# Editing an antibody Fv against a Bdellovibrionota Hpt domain

The target, an Hpt domain-containing protein from Bdellovibrionota: MQVPVELKIKYLSRRIQDIEKLKVSLDQGDYTLAVKLGHQVKGNAVTFDVPQIAFIGLEIEKAAKKQDKERVKILVEKMESAIANAQSSIHA

The starting Fv: VH: QVHLQQSGAELMKPGASVKISCKASGYTFKIHDLEWVKQRPGHGLEWIGDIIIPPDDPNYNENFKGKATFTADSSSNTAYMQLSSLTSEDSAVYYCARMTKKKKEIDVYWGQGTLVTVSA VL: DIVMTQSPSSLTVTAGEKVTMSCKSSQSLSRRLGLRYYLTWYQQIPGQPPKLLIYWDSTRISGVPDRFTGSGSGTDFTLTINSVQAEDLAVYYCQNYNPIRITFGAGTKLELK

Predicted starting complex, target first:
């Protein structure tokens, strides 16, 4: 049920690092990281009490498989914003 | 109350692989973080990486990517670290450690250590 | 990577003395929720696994005696043992606890005269 707050902090920090790498790879036309991140977040975001990004992860995975660069970029920014909101709401 | 029991000492030849286990007992399946740490004789502590379980989210120190691989079996409360392509530099005591949180306090439980000796 | 430099490498003291040891990071450490720094102190008695003493730069674990005090900020951190006891003979490690990468200092060995 409850995820320890330190692990939620760690999870969110790792996803921000993934987004930084993903932005670089997208500019190079490489969708591999976007598919991987989308699939991962879709599968585990609920467990870390951030269900709002699970759906975004699904949408990223779908868009990345179609190599829809513009939609992936929009979704990545949406996920980045959702993660930032989740980080700011963690008040131990 | 949380106890981490590691597998026993290993005597290995160069080039081999070894798999160290870390079995948790005491309590209750929860999301937890398991750290792996290396300590060479006469040297300090070196962080290898961690894995958040479940679902498995491994994270490796760049210096150990390709050397260490983390897995877990949630049904047996056992985590594993495999070290590949062993050399004398891999001779060390290896620890697993688990962070827990009770109320608002953090604590870290350590396994007893596993000595790996790599001899030519 | 953030390098953690501990000084001195060893200390020899008399029981009851006040001991201070330094841990410096190559750059400012991350802060938990904008508050305390992710700086941890471990004690390792020979032949035993490390034992957590202090986390979030200054928070003592329950059961750790009051004589242990963590302080500092930014890049400069200190572990103080107010009145050294025989059971305090150990190596003390500082640790940068970072969500992505953890690094340890090389340790400060405390010996009794």

Numbering is sequential along each chain. Binder residues carry VH or VL, and residues without a chain label belong to the target. All structures and binding outcomes here are computed, not measured.

The site is mostly helical. In the starting complex, VH D33, VH E35 and VH D50 form salt bridges with target K10, while VH D50 and VH D57 pair with R14. VH I52 and VH P55 lie against a patch that includes N44, T47 and F48. The VL loops reach E6, I9, S13 and Q17. Each round edits the working design, the best one found so far.

## The K10 contacts and the T47 patch

Round 1 makes VH D33->Y/VH P55->Y, which is predicted to be a strongly affinity-reducing change. Beforehand, VH D33 touches L7 and pairs with K10, and VH P55 rests on N44 and T47. The variant cannot be placed reliably, so its contacts are unknown. Removing a charge beside K10 is a plausible cost, but either tyrosine could be responsible.

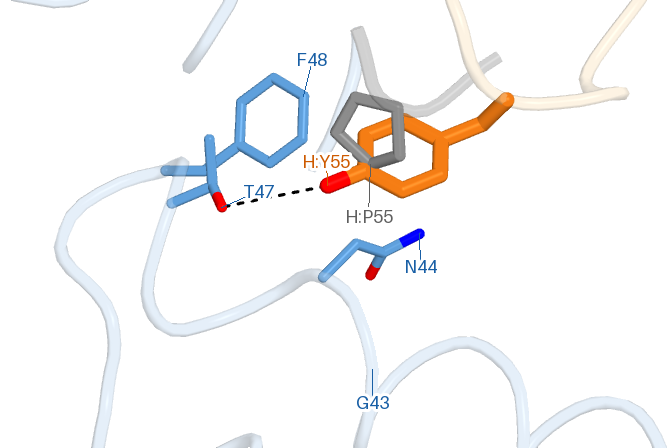
VH P55->Y near G43, N44, T47 and F48, with the old side chain gray, the new one orange and target residues blue. The close-ups each come from a single predicted structure, whose polar contacts are dashed; the text follows the consensus of the predictions, so the two can differ.

Round 2 tries VH H32->M/VH P55->W, and one would expect this variant to bind more weakly than the working design. VH H32 only grazes L7 to begin with, and the new complex is too uncertain to read. Tryptophan may be too bulky beside N44 and T47, or the histidine may help shape its loop.

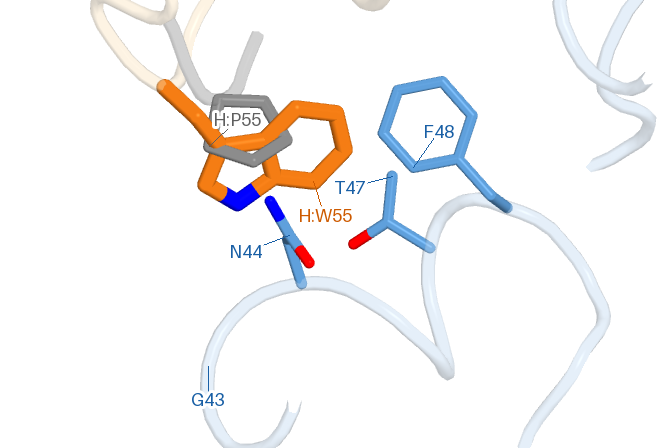
VH P55->W, overlaid on the earlier pose, near G43, N44, T47 and F48.

In round 3, with VH P54->L/VL Y97->I/VL I100->V present, predicted binding appears diminished. In the working design, VH P54 brushes T47, VL Y97 packs and hydrogen-bonds with K10, and VL I100 lies against R14 and Q17. No dependable pose emerges. Isoleucine lacks tyrosine's hydroxyl and valine offers less surface than isoleucine, so both VL edits may contribute.

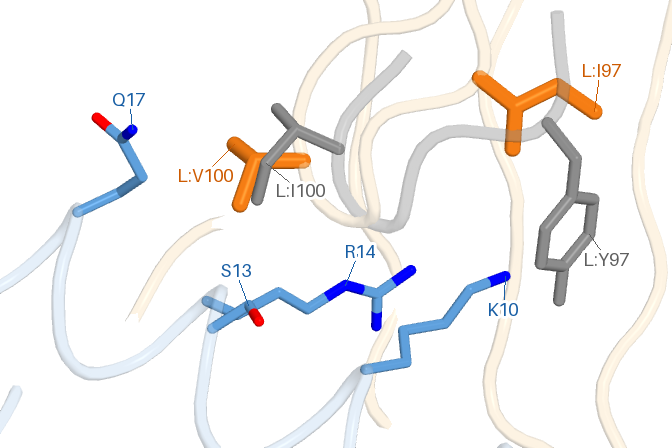
VL Y97->I/VL I100->V beside K10, S13, R14 and Q17.

Round 4 puts VH H32->V/VH P55->Y/VL R32->N on the binder: predicted binding is far down. Asparagine cannot keep the salt bridge from VL R32 to E6, but the variant's placement is unresolved. Tyrosine at VH 55 has now accompanied two large losses, which makes it suspect without isolating it.

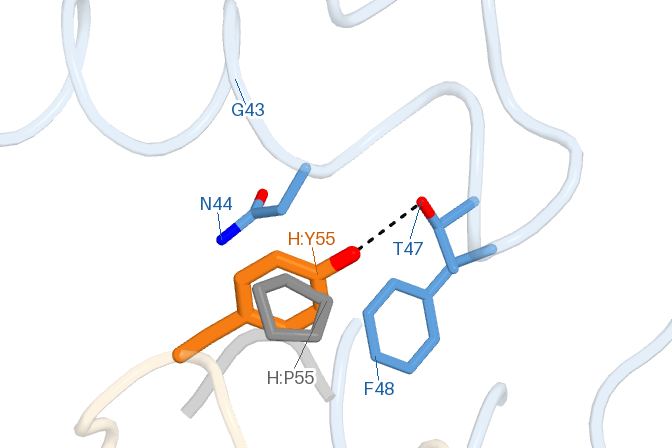
VH P55->Y beside G43, N44, T47 and F48.

## Around R14, R15 and E6

Once round 5 makes VH D57->Y/VL L33->K/VL Y38->H, the binder is expected to grip about as tightly as the working design. VH D57 had salt bridges to R14 and R15, a backbone hydrogen bond with R14 and a hydrogen bond to Q40. Tyrosine instead packs against Y11, R14, R15 and F48. The new VL residues let go of I9, I90 and E6, and VL R32 loses its salt bridge. Aromatic packing may offset these losses. The edits are not kept.

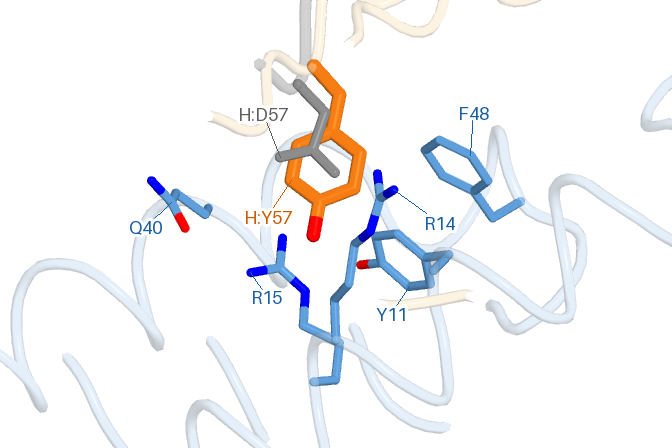
VH D57->Y among Y11, R14, R15, Q40 and F48.

Round 6, VL Y38->T/VL I100->L, is modelled as an affinity-neutral change. Leucine keeps R14 and Q17 and adds S13, while both the VL Y38 hydrogen bond and the VL R32 salt bridge to E6 disappear. Those bonds have now gone twice without a net penalty, suggesting that they contribute little. The starting Fv remains the working design.

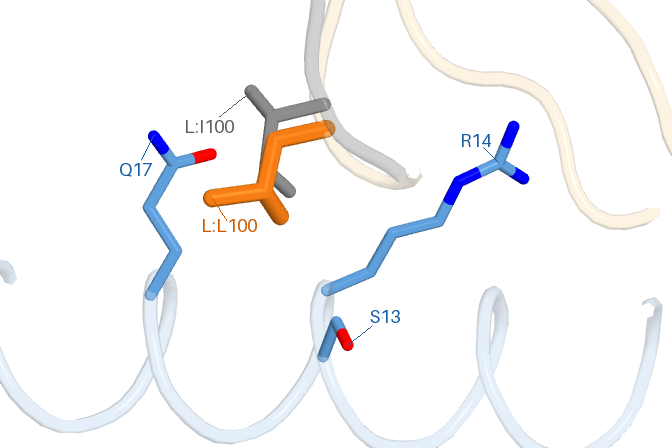
VL I100->L beside S13, R14 and Q17.

Round 7 tries VH D50->L/VH I106->G/VL W56->F, which one would expect to bind far more weakly. VH D50 originally bridges K10 and R14, and the other two residues touch E6. There is no trustworthy structure for the variant. Depriving two basic residues of an acidic partner is a likely cause, though glycine could also loosen CDR-H3.

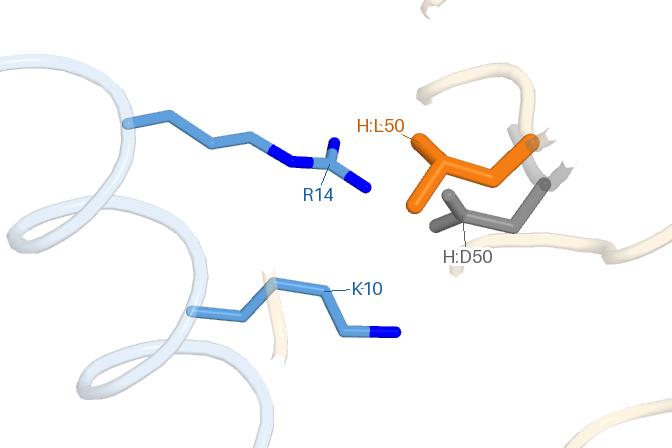
VH D50->L, overlaid on the earlier pose, beside K10 and R14.

## CDR-H2 and its neighbours

In round 8, with VH P55->F/VH K101->L, modelled binding appears enhanced. Where proline met N44 and T47, phenylalanine reaches V3, Y11, T47 and F48, a largely nonpolar surface that plausibly suits a ring with no polar group. VH K101 only skimmed V5, and its replacement makes no lasting contact. The contacts therefore point to phenylalanine, although the edits are not tested separately. Both enter the working design.

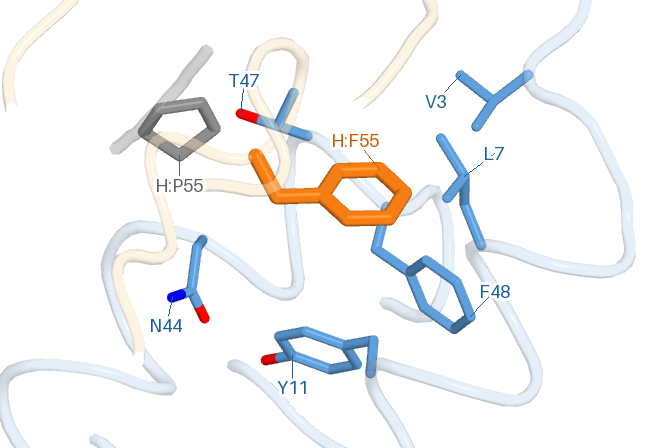
VH P55->F among V3, L7, Y11, N44, T47 and F48.

Round 9 brings VH D33->I/VH D56->H/VL I100->E: computed binding is down against the new working design. VH I33 touches L7 and K10 but cannot form a salt bridge. VL E100 gains a hydrogen bond to S13 and stops packing on R14, while VH H56 loses a faint contact with N44. The whole pose shifts, so the missing charge pair is only one candidate explanation. The edits are dropped.

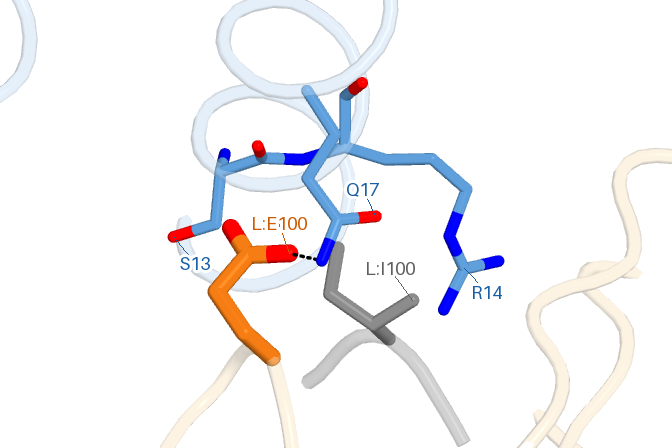
VL I100->E beside S13, R14 and Q17.

Once round 10 makes VH D33->L/VH D50->Y/VH F55->L, the binder is predicted to hold the target far more loosely. The edits remove two of the three acids around K10, along with the ring against F48. The resulting geometry is uncertain, but the outcome fits a pattern: every variant that replaces VH D33 or VH D50 has fared worse.

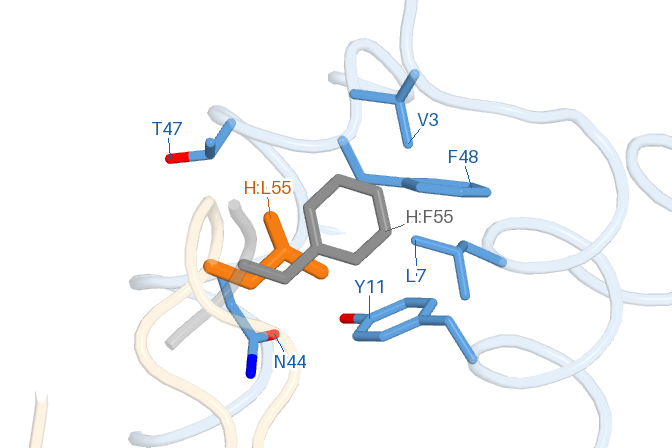
VH F55->L, overlaid on the earlier pose, among V3, L7, Y11, N44, T47 and F48.

Round 11, VH D57->E/VL L33->I, is predicted to be a strongly affinity-enhancing change. By this stage VH D57 only touches Y11 and pairs with R15. Glutamate forms salt bridges with both R14 and R15, a backbone hydrogen bond with R14 and a hydrogen bond to Q40. Aspartate had this network in the starting Fv, so the extra methylene may recover it from a slightly altered loop position. VL I33 also meets H91, whereas the leucine had lost stable contact. Either edit may help, and both are carried forward.

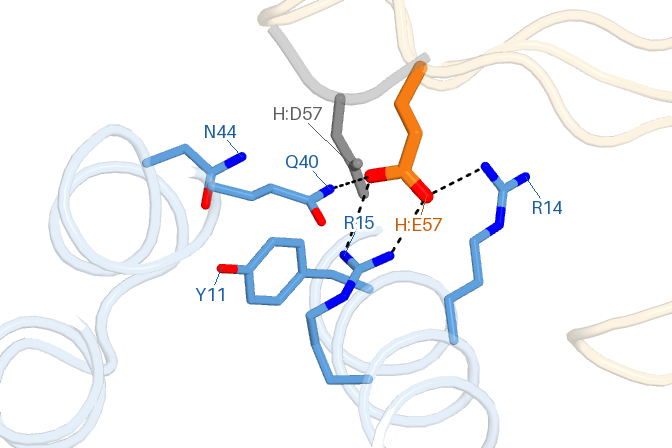
VH D57->E among Y11, R14, R15, Q40 and N44.

## The CDR3 loops and the target's N-terminal end

Round 12 tries VH T100->V/VH I106->L/VL I100->L, and one would expect tighter binding than from the working design. The contacts do not explain the gain. VH 100 touches E6 before and after, VH 106 makes no persistent contact, and VL 100 keeps S13, R14 and Q17. The same VL edit was part of neutral round 6, so it cannot simply take the credit. All three edits are kept.

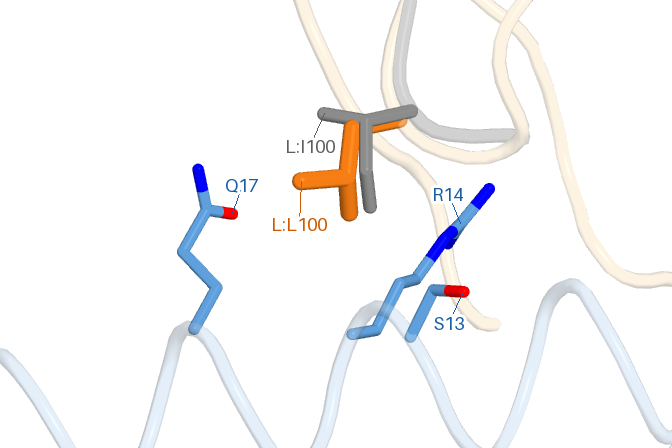
VL I100->L against S13, R14 and Q17.

In round 13, with VH H32->F/VH D107->N, predicted binding appears greatly diminished. Phenylalanine rests on P4 as histidine did, neither residue at VH 107 engages the target steadily, and VH L101 gains contact with E6. Nothing here accounts for the loss, which may arise within the antibody's own loops.

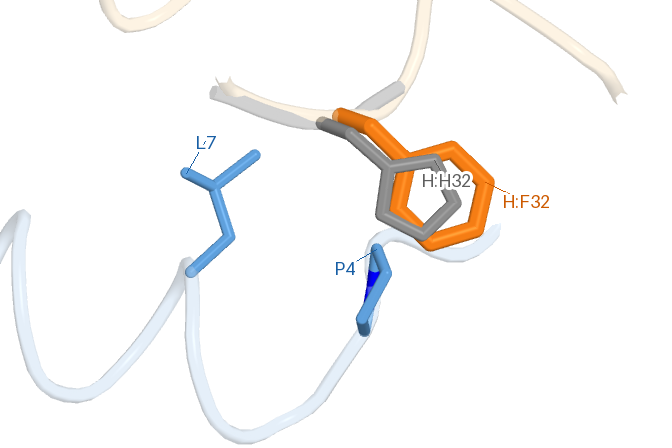
VH H32->F beside P4 and L7.

Round 14 puts VH H32->F/VH L101->I on the unchanged working design: modelled binding is again far down. VH F32 still meets P4, and VH I101 touches E6 more fully than leucine did. Elsewhere, VH K30 loses M1, VH I52 loses F48, and VH F55 trades T47 for Y11. Phenylalanine at VH 32 is common to both rounds and is the likelier cause, though it is never tried alone.

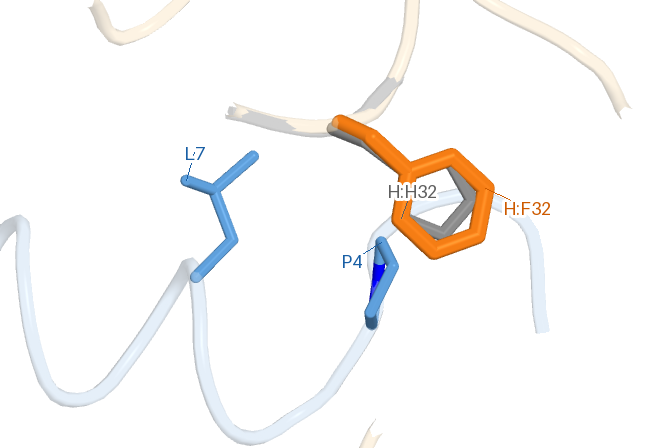
VH H32->F with target P4 and L7.

Once round 15 makes VH E57->Y/VL P99->F/VL L100->Q, the binder is expected to grip far more loosely. VL F99 keeps I9 and adds K10, S13 and a backbone hydrogen bond with R14, while VL Q100 hydrogen-bonds to S13. VH Y57, however, merely brushes R15 and Q40, and the glutamate's network is gone. In round 5, tyrosine at this position found broad packing in exchange. Here it finds almost none, which may explain the different result. The edits are dropped.

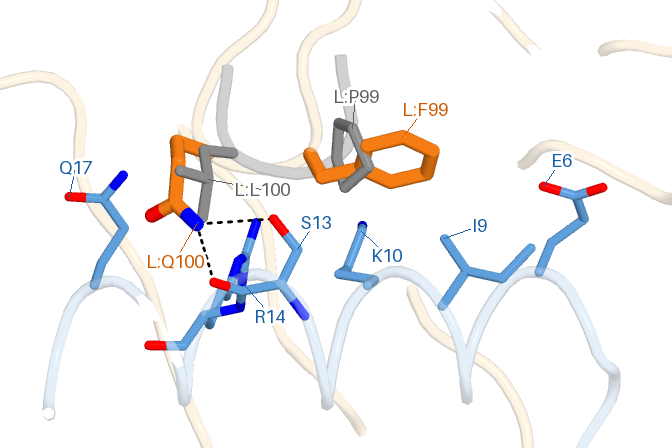
VL P99->F/VL L100->Q among E6, I9, K10, S13, R14 and Q17.

## The whole interface

The best design overall comes from round 12: VH: QVHLQQSGAELMKPGASVKISCKASGYTFKIHDLEWVKQRPGHGLEWIGDIIIPFDEPNYNENFKGKATFTADSSSNTAYMQLSSLTSEDSAVYYCARMVLKKKELDVYWGQGTLVTVSA VL: DIVMTQSPSSLTVTAGEKVTMSCKSSQSLSRRIGLRYYLTWYQQIPGQPPKLLIYWDSTRISGVPDRFTGSGSGTDFTLTINSVQAEDLAVYYCQNYNPLRITFGAGTKLELK

It carries VH P55->F/VH D57->E/VH T100->V/VH K101->L/VH I106->L/VL L33->I/VL I100->L. It is predicted to bind far better than the starting Fv, and its interface is modelled with confidence.

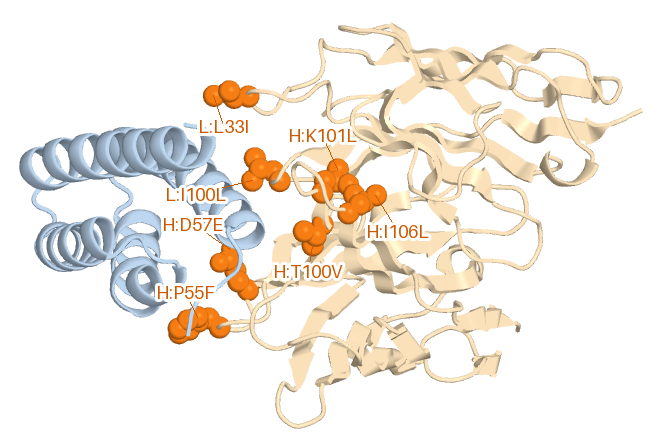
The final complex, with the target pale blue, the binder pale orange and side chains that differ from the start as orange spheres.

The predictions favor acidic side chains facing the target's basic residues: VH D33, VH E35 and VH D50 around K10, and glutamate at VH 57 reaching R14, R15 and Q40. Around this charged centre they favor nonpolar packing, with VH I52 against L7 and F48, phenylalanine at VH 55 against T47 and F48, and aliphatic residues at VL 33 near H91 and VL 100 along S13, R14 and Q17. Polar bonds to E6 appear dispensable.

Because every round combines edits, these preferences remain inferences. With that limit, the predictions argue against removing the acids around K10, placing tyrosine or tryptophan at VH 55, giving up the VH E57 network for extra CDR-L3 contacts, or replacing VH H32, however modest its contact with the target looks.